Single-residue swaps in a minibinder against a restriction endonuclease

The starting design was a helical minibinder of 67 residues, and modelling could not place it reliably anywhere on its target, a restriction endonuclease. All structures and binding effects described here were predicted by computation, and none was measured in the laboratory.

Target sequence: MYRTADELDWEFLGNPGKTAQYRRWFDDPDIGGELRRFASDQDVRVWIKDVPMKEYARAQEGIGNFVPYVRRRFRGADEVVQFFCGAGWSVVPDTVEGKPNHCLATDGNATRYICWGKAGVLKDLIWAALNEAIDSPTRPGIVITTRDGETIPQHVRERHTQLANHCGVDLDHLHRSMIDNPDLTTMP

Starting binder sequence: MAYSKEETEEALEEARRIAADSDSYSEEEKSEARSKLLHIIFTTTNPEDMEEATSLLLDHLFDIIVR

Here is the predicted structure of the unmutated complex.
Amino acid sequence: MYRTADELDWEFLGNPGKTAQYRRWFDDPDIGGELRRFASDQDVRVWIKDVPMKEYARAQEGIGNFVPYVRRRFRGADEVVQFFCGAGWSVVPDTVEGKPNHCLATDGNATRYICWGKAGVLKDLIWAALNEAIDSPTRPGIVITTRDGETIPQHVRERHTQLANHCGVDLDHLHRSMIDNPDLTTMP
Amino acid sequence: MAYSKEETEEALEEARRIAADSDSYSEEEKSEARSKLLHIIFTTTNPEDMEEATSLLLDHLFDIIVR
């Protein structure tokens, strides 16, 4: 389950994709099949979503016993910071958090708040950036991420930039490959 | 229908015993214990019982989950 969720980049997978994957796990003889030996179909469907996949999200944030077995969100932070801030910038350790995805970045002299997510959460990204800007001497950065098969039309990208400039924050767009997997450690 | 406090404690204790010495129990006994843990998870209003039942069930399914 968790290896598949990491390979699919679960936090960015759309609801239709998640629904299709929940069906695959339910139909899998080693997952849904095993659970259906002692629980109803309905209980197994609910359990898959509410228990292991809820624990997956916790583990991505560094919480619980499954932390070693899932891709941490901070790996996405390294890519975002290298893209947005450039060479010589790095993620400040232990500053990667969710809701929205964000971190602090530094070049050893300055520190900058960077948040990122898909275009559909831009309102949440702007809110988080403005909230940080109240207490920060540097302009926050927003990175709108897209994946394979996603395209944001140029006029929409320009609108995103206009909105960010109006709010006094910087914004750019990053395409993230689904093939670019984290450094997962498989525990024997 | 939710288990009584006593039924819940009995189910959790049974699952702990099976987790500690899994080879001493039949597949039928293990399956029944897992079914009781799922029943607790879906019906309990006690957060501590929910957390323990979840932990015990995830431990049993660990290799399947992390794969």

Each mutant carried one swap in the binder and was compared with the reference, meaning the best design up to that point. The starting design was the first reference.

The first mutant, I65V, shortened an isoleucine near the end of the binder's third helix. With the starting pose uncertain, I65 had no assignable partners. Predicted affinity was lower, and the swap was dropped. The mutant could not be placed reliably either, so no contact accounted for the cost of the smaller side chain.

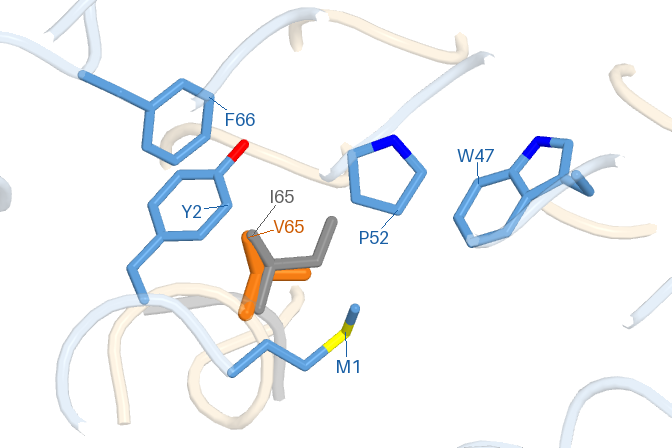
The I65V swap, with the old side chain in gray, the new one in orange, and target residues M1, Y2, W47, P52 and F66 in blue. Throughout, dashed lines are the polar contacts of just the one model drawn; the text follows the consensus of the predictions, so the two can differ.

V66Y put a large aromatic ring in place of the neighboring valine, whose partners were also unknown. This swap was predicted to weaken binding, and valine stayed. The pose remained unresolved, leaving no structural explanation.

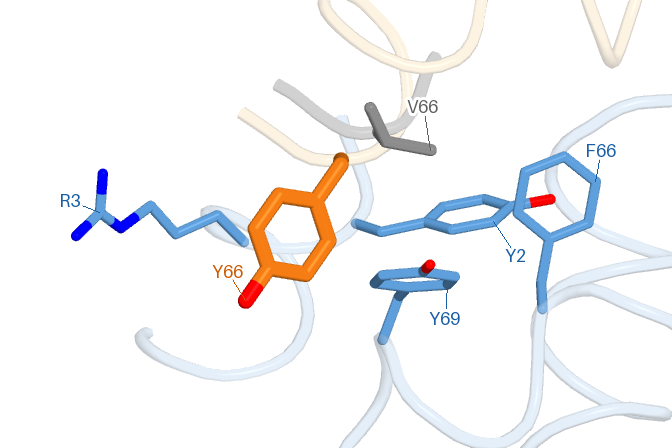
The V66Y swap with target residues Y2, R3, F66 and Y69.

In the binder's second helix, F42E exchanged a phenylalanine with no defined contacts for a negatively charged glutamate. Predicted affinity was essentially unchanged, and the reference was retained. The mutant still lacked a dependable pose, so its tolerance of such a different side chain could not be traced to the interface.

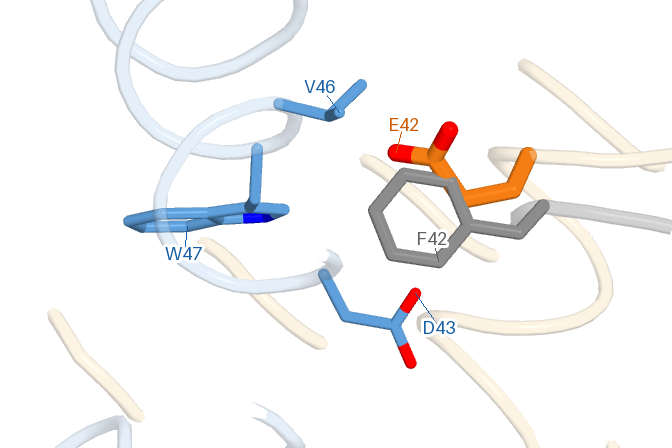
The F42E swap with target residues D43, V46 and W47.

R67T replaced the arginine in the binder's terminal loop, likewise without known partners, with a small, neutral threonine. The mutant was about equal to the reference by the score and was not adopted. Its placement was again uncertain, but the long, positive side chain appeared to add little in this background.

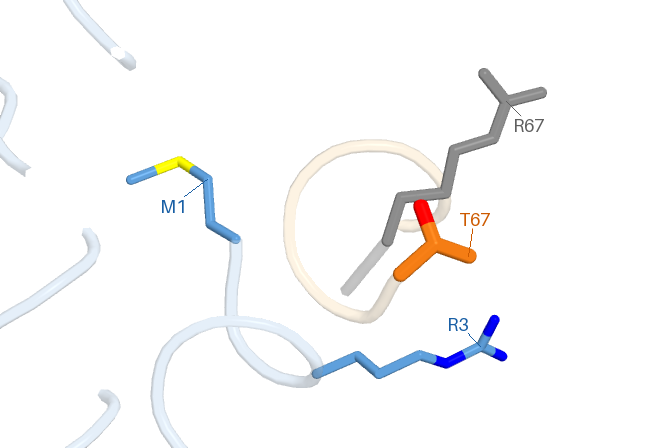
The R67T swap with target residues M1 and R3.

I65K returned to binder position 65, where the isoleucine's contacts were still undefined, and introduced a flexible, positively charged lysine. The mutant was predicted to bind more weakly and was set aside. No trustworthy pose emerged. Charge could not be the whole explanation at this position, since the uncharged valine had also been unfavorable.

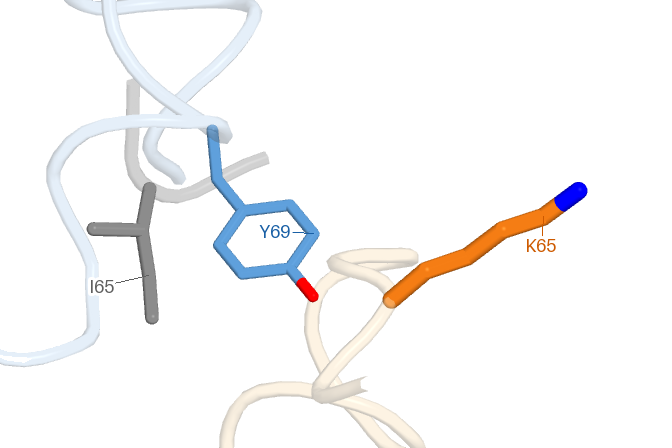
The I65K swap with target residue Y69, the old binder superimposed on the mutant's pose.

I65A cut the same isoleucine back to a methyl group. Predicted affinity was lower, and I65 was kept. Although this mutant also had no settled position on the target, the valine, lysine and alanine results together suggested a preference for a fairly large nonpolar side chain.

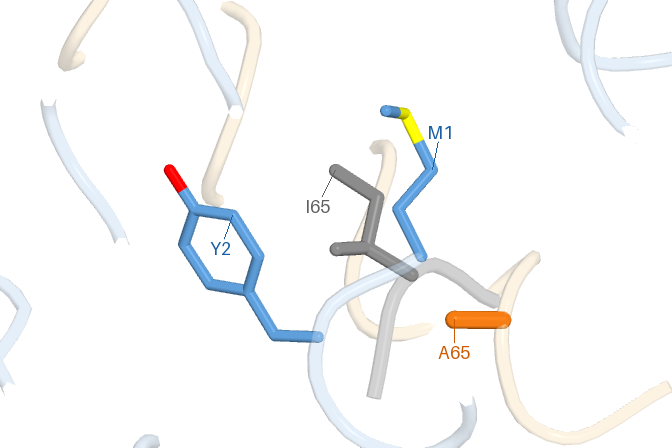
The I65A swap with target residues M1 and Y2, the old binder superimposed on the mutant's pose.

V66S substituted a small, polar serine for binder V66, which still had no assignable contacts. The mutant was inferior by the score and was discarded. Its pose was too uncertain to show why. Because a larger and a smaller residue had both been disfavored, valine's compact, nonpolar shape may have suited the position.

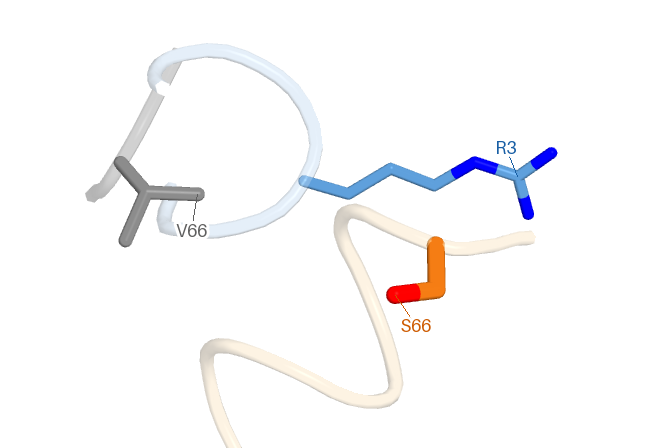
The V66S swap with target residue R3, the old binder superimposed on the mutant's pose.

S31I changed a serine in the second helix, with no established partners, to a branched, hydrophobic isoleucine. The swap was predicted to strengthen binding greatly, and this mutant became the reference. The binder now took a well-defined pose, with its I31 resting against R37 and F38 on a target helix. Isoleucine can cover both an aromatic ring and the hydrocarbon stem of an arginine, whereas serine offers little nonpolar surface. That added packing probably helped settle the binder in one orientation. All later mutants carried S31I.

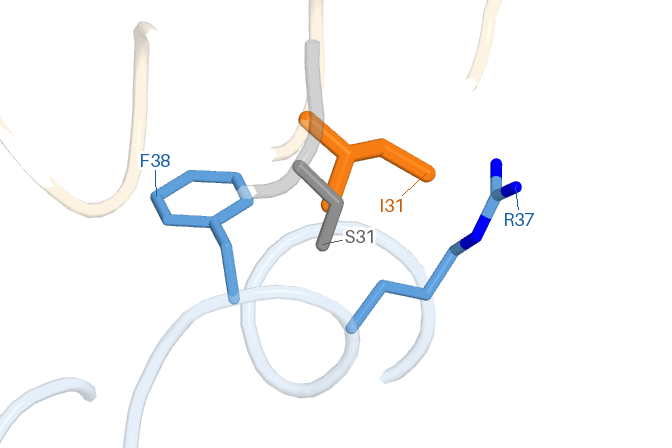
The S31I swap with target residues R37 and F38.

F42S removed the ring of binder F42, which in the new reference lay against target D43, V46 and W47. Predicted affinity hardly moved, and phenylalanine was retained. The serine made no persistent contact, but binder L38 now reached target D43 and binder I65 reached target W47. These gains may have offset the loss. Together with the neutral glutamate result, this suggested that F42 was dispensable despite lying in the interface.

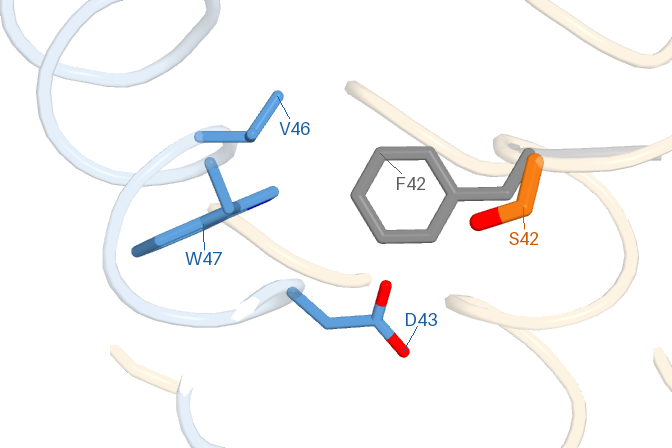
The F42S swap with target residues D43, V46 and W47.

L57R placed an arginine in the third helix, where the leucine had touched the aromatic rings of target F38 and W47. The mutant was predicted to bind far more weakly and was rejected. It no longer held a reliable pose. A likely reason was that the long, charged side chain could not sit against this nonpolar patch without crowding it or giving up favorable contact with water.

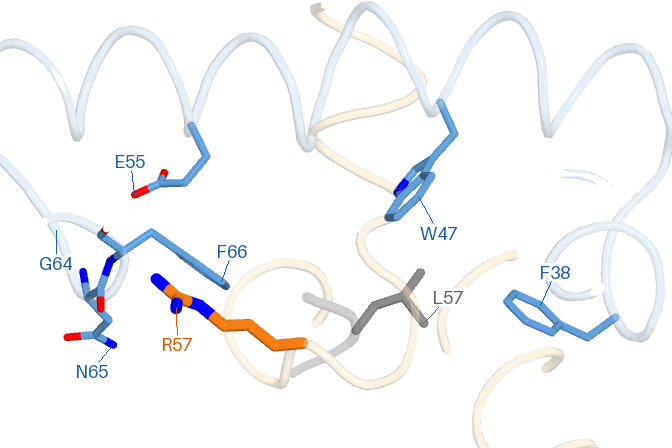
The L57R swap, superimposed on the reference pose, with target residues F38, W47, E55, G64, N65 and F66.

L58K introduced a lysine at the next position, whose leucine nestled among target W47, V51, P52, E55 and F66. Predicted affinity was much lower, so the leucine stayed. Here too the binder lost its defined placement. Lysine might in principle have paired with target E55, but the rest of the site was hydrophobic and probably a poor home for a charge.

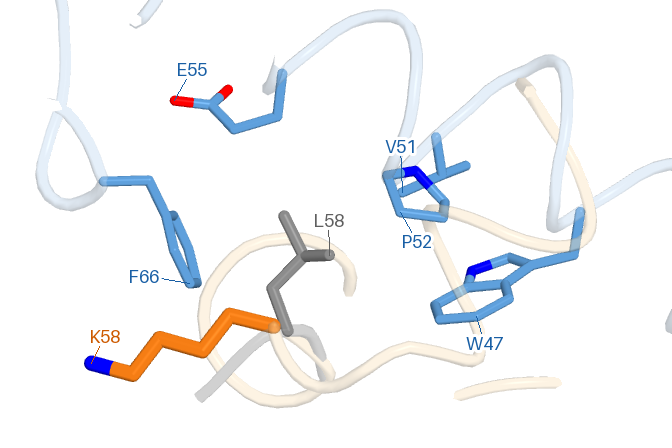
The L58K swap, superimposed on the reference pose, with target residues W47, V51, P52, E55 and F66.

E32D shortened a glutamate in the second helix that had no lasting contact with the target. The swap was predicted to leave binding about the same and was not carried forward. The aspartate did not engage the target either, as might be expected of a change that preserved charge outside the interface.

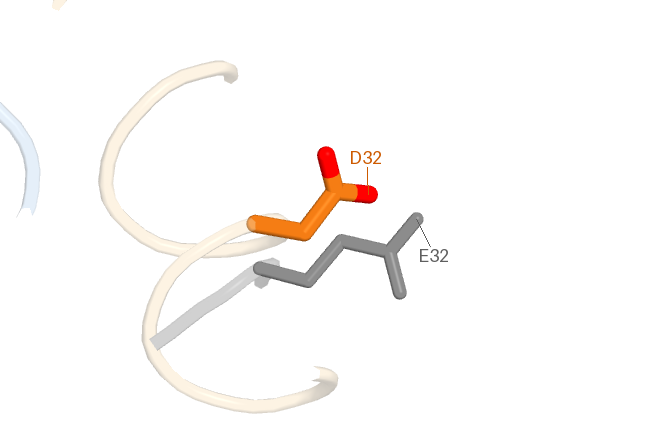
The E32D swap, with no target residue near enough to be drawn.

L58W put a bulky tryptophan in place of the leucine that touched target W47, V51, P52, E55 and F66. This mutant was far inferior by the score, and the reference stood. The tryptophan lay against target F66 and Y69, away from the leucine's other partners, and the wider interface shifted. Binder E27 lost its salt bridge to target R37, binder I31 also left that arginine, and binder R34 came off target F38. New contacts from binder I41, F42 and H60 to target W47, A39 and E34, respectively, did not compensate. The ring was probably too large for the site, implying that position 58 needed the proper size as well as nonpolar character.

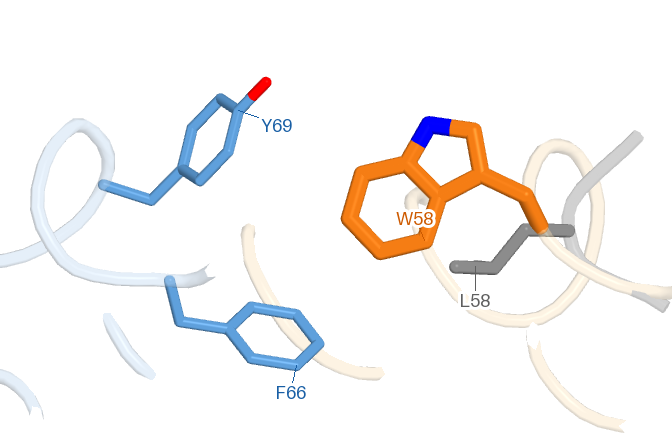
The L58W swap with target residues F66 and Y69, the old binder superimposed on the mutant's pose.

L61H brought a polar histidine ring into the third helix, replacing a leucine seated against target L35, F38 and W47. The swap was predicted to weaken binding sharply and was dropped. Of those partners, histidine kept only L35. Elsewhere, binder L38 parted from target A39, binder L57 parted from target F38, and a backbone hydrogen bond between binder V66 and target R3 disappeared. The flat, polar ring presumably filled this hydrophobic site poorly and loosened the packing around it.

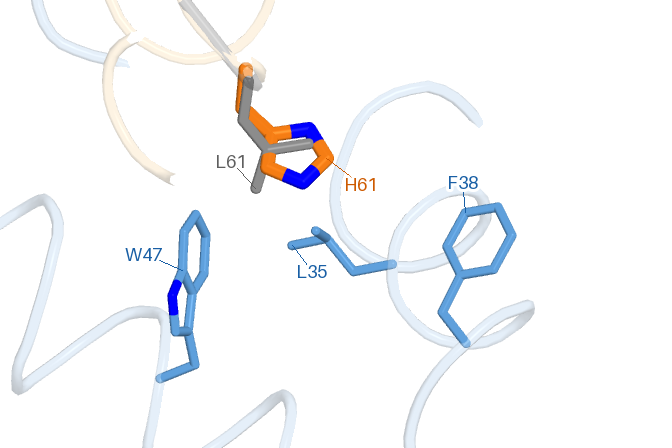
The L61H swap with target residues L35, F38 and W47.

E27R reversed the charge of a second-helix glutamate that formed a salt bridge with target R37. Predicted affinity was far lower, and the glutamate was retained. The new arginine made its own salt bridge with target E34, but it also sat close to the positive target R37, which lost its contact with binder I31. The new ion pair apparently could not repay the repulsion and the disturbed packing.

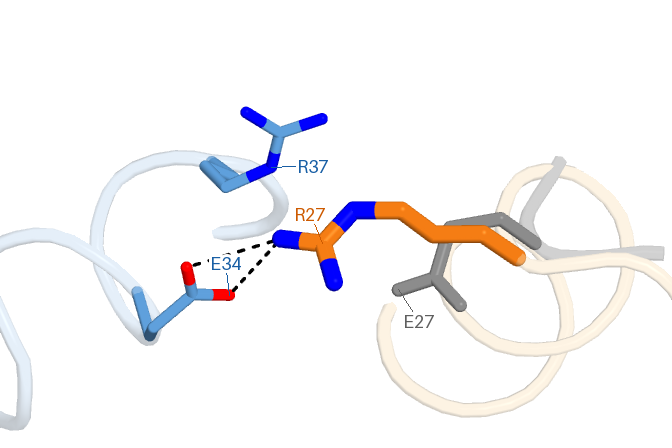
The E27R swap with target residues E34 and R37.

I41Y exchanged a second-helix isoleucine that only grazed target W47 for a tyrosine. The mutant was predicted to bind more tightly and became the reference. Binder Y41 lay against both W47 and V51 of the target, and binder T54 gained contact with V51, although binder F42 and L58 no longer touched W47. The longer aromatic side chain probably spanned a gap that isoleucine had left open. I41Y was carried forward with S31I.

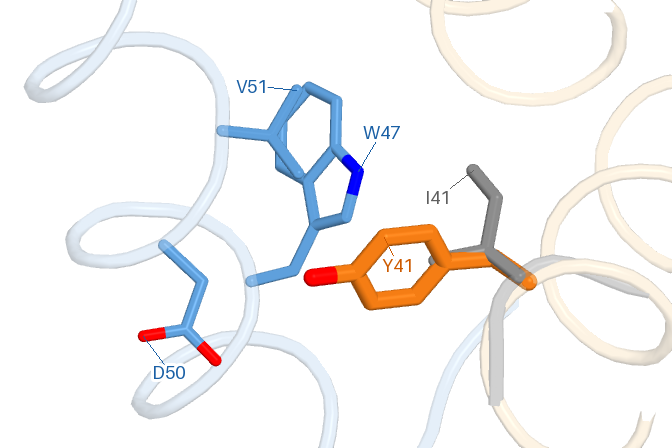
The I41Y swap with target residues W47, D50 and V51.

L38M substituted methionine for a second-helix leucine in contact with target F38, A39 and W47. Predicted affinity was higher, making this mutant the new reference. Methionine kept the same partners, while binder S35 gained contact with target F38, binder F42 returned to target W47, and binder L57 lost contact with target F38. The unchanged partners at position 38 did not themselves explain the gain, but an unbranched, flexible side chain may have let the second helix settle more snugly.

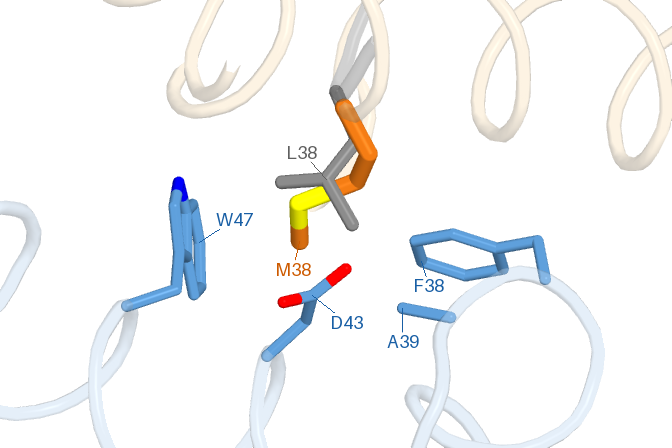
The L38M swap with target residues F38, A39, D43 and W47.

M38Y then replaced that methionine, which lay against target F38, A39 and W47, with tyrosine. The mutant was predicted to bind more weakly, and methionine was kept. Tyrosine touched the same target residues, but binder L58 drew away from target P52 and E55. The rigid ring, bulkier than either leucine or methionine, may have displaced the third helix from its best fit.

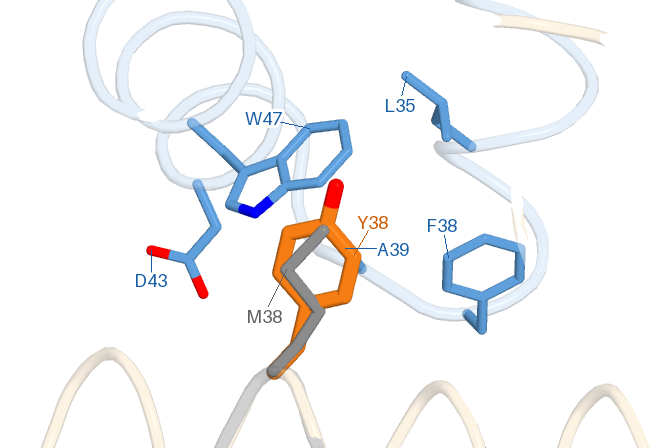
The M38Y swap with target residues L35, F38, A39, D43 and W47.

The best design overall combined S31I, L38M and I41Y. Its predicted affinity was far higher than that of the starting design, and its interface was modelled with confidence.

Final binder sequence: MAYSKEETEEALEEARRIAADSDSYSEEEKIEARSKLMHIYFTTTNPEDMEEATSLLLDHLFDIIVR

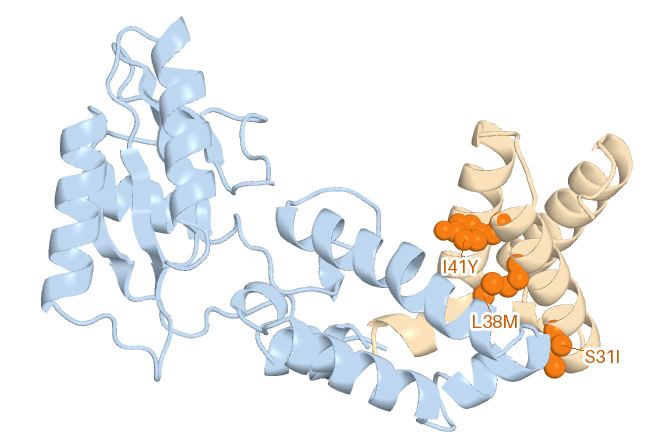
The whole final complex, with the target in pale blue, the binder in pale orange, and the side chains that differ from the start as orange spheres.

Taken together, the predictions favored a binder whose second and third helices covered the largely hydrophobic target surface around F38, W47, V51 and F66. On the second helix, they favored isoleucine at position 31 against target R37, a flexible methionine at 38 against target F38, A39 and W47, and a tyrosine at 41 long enough to reach target W47 and V51. At position 27 they preferred a negative charge, paired with target R37.

On the third helix, the predictions favored leucine at position 57 against target W47, at 58 against target V51, P52, E55 and F66, and at 61 against target L35, F38 and W47. Binder I65 and V66 were preferred to every alternative tried, though only before the pose was defined. In the final model I65 touched target Y2, P52 and F66 and made backbone hydrogen bonds with target M1 and Y2, while V66 touched target F66 and Y69. Binder positions 32, 42 and 67 tolerated the swaps tested.

The predictions most strongly disfavored a positive charge at binder position 27, charged or polar replacements for the third-helix leucines at 57, 58 and 61, and tryptophan at 58. Added aromatic bulk was favorable at position 41, where the original side chain scarcely reached the target, and unfavorable at 38 and 58, where a smaller hydrophobic residue already made good contact.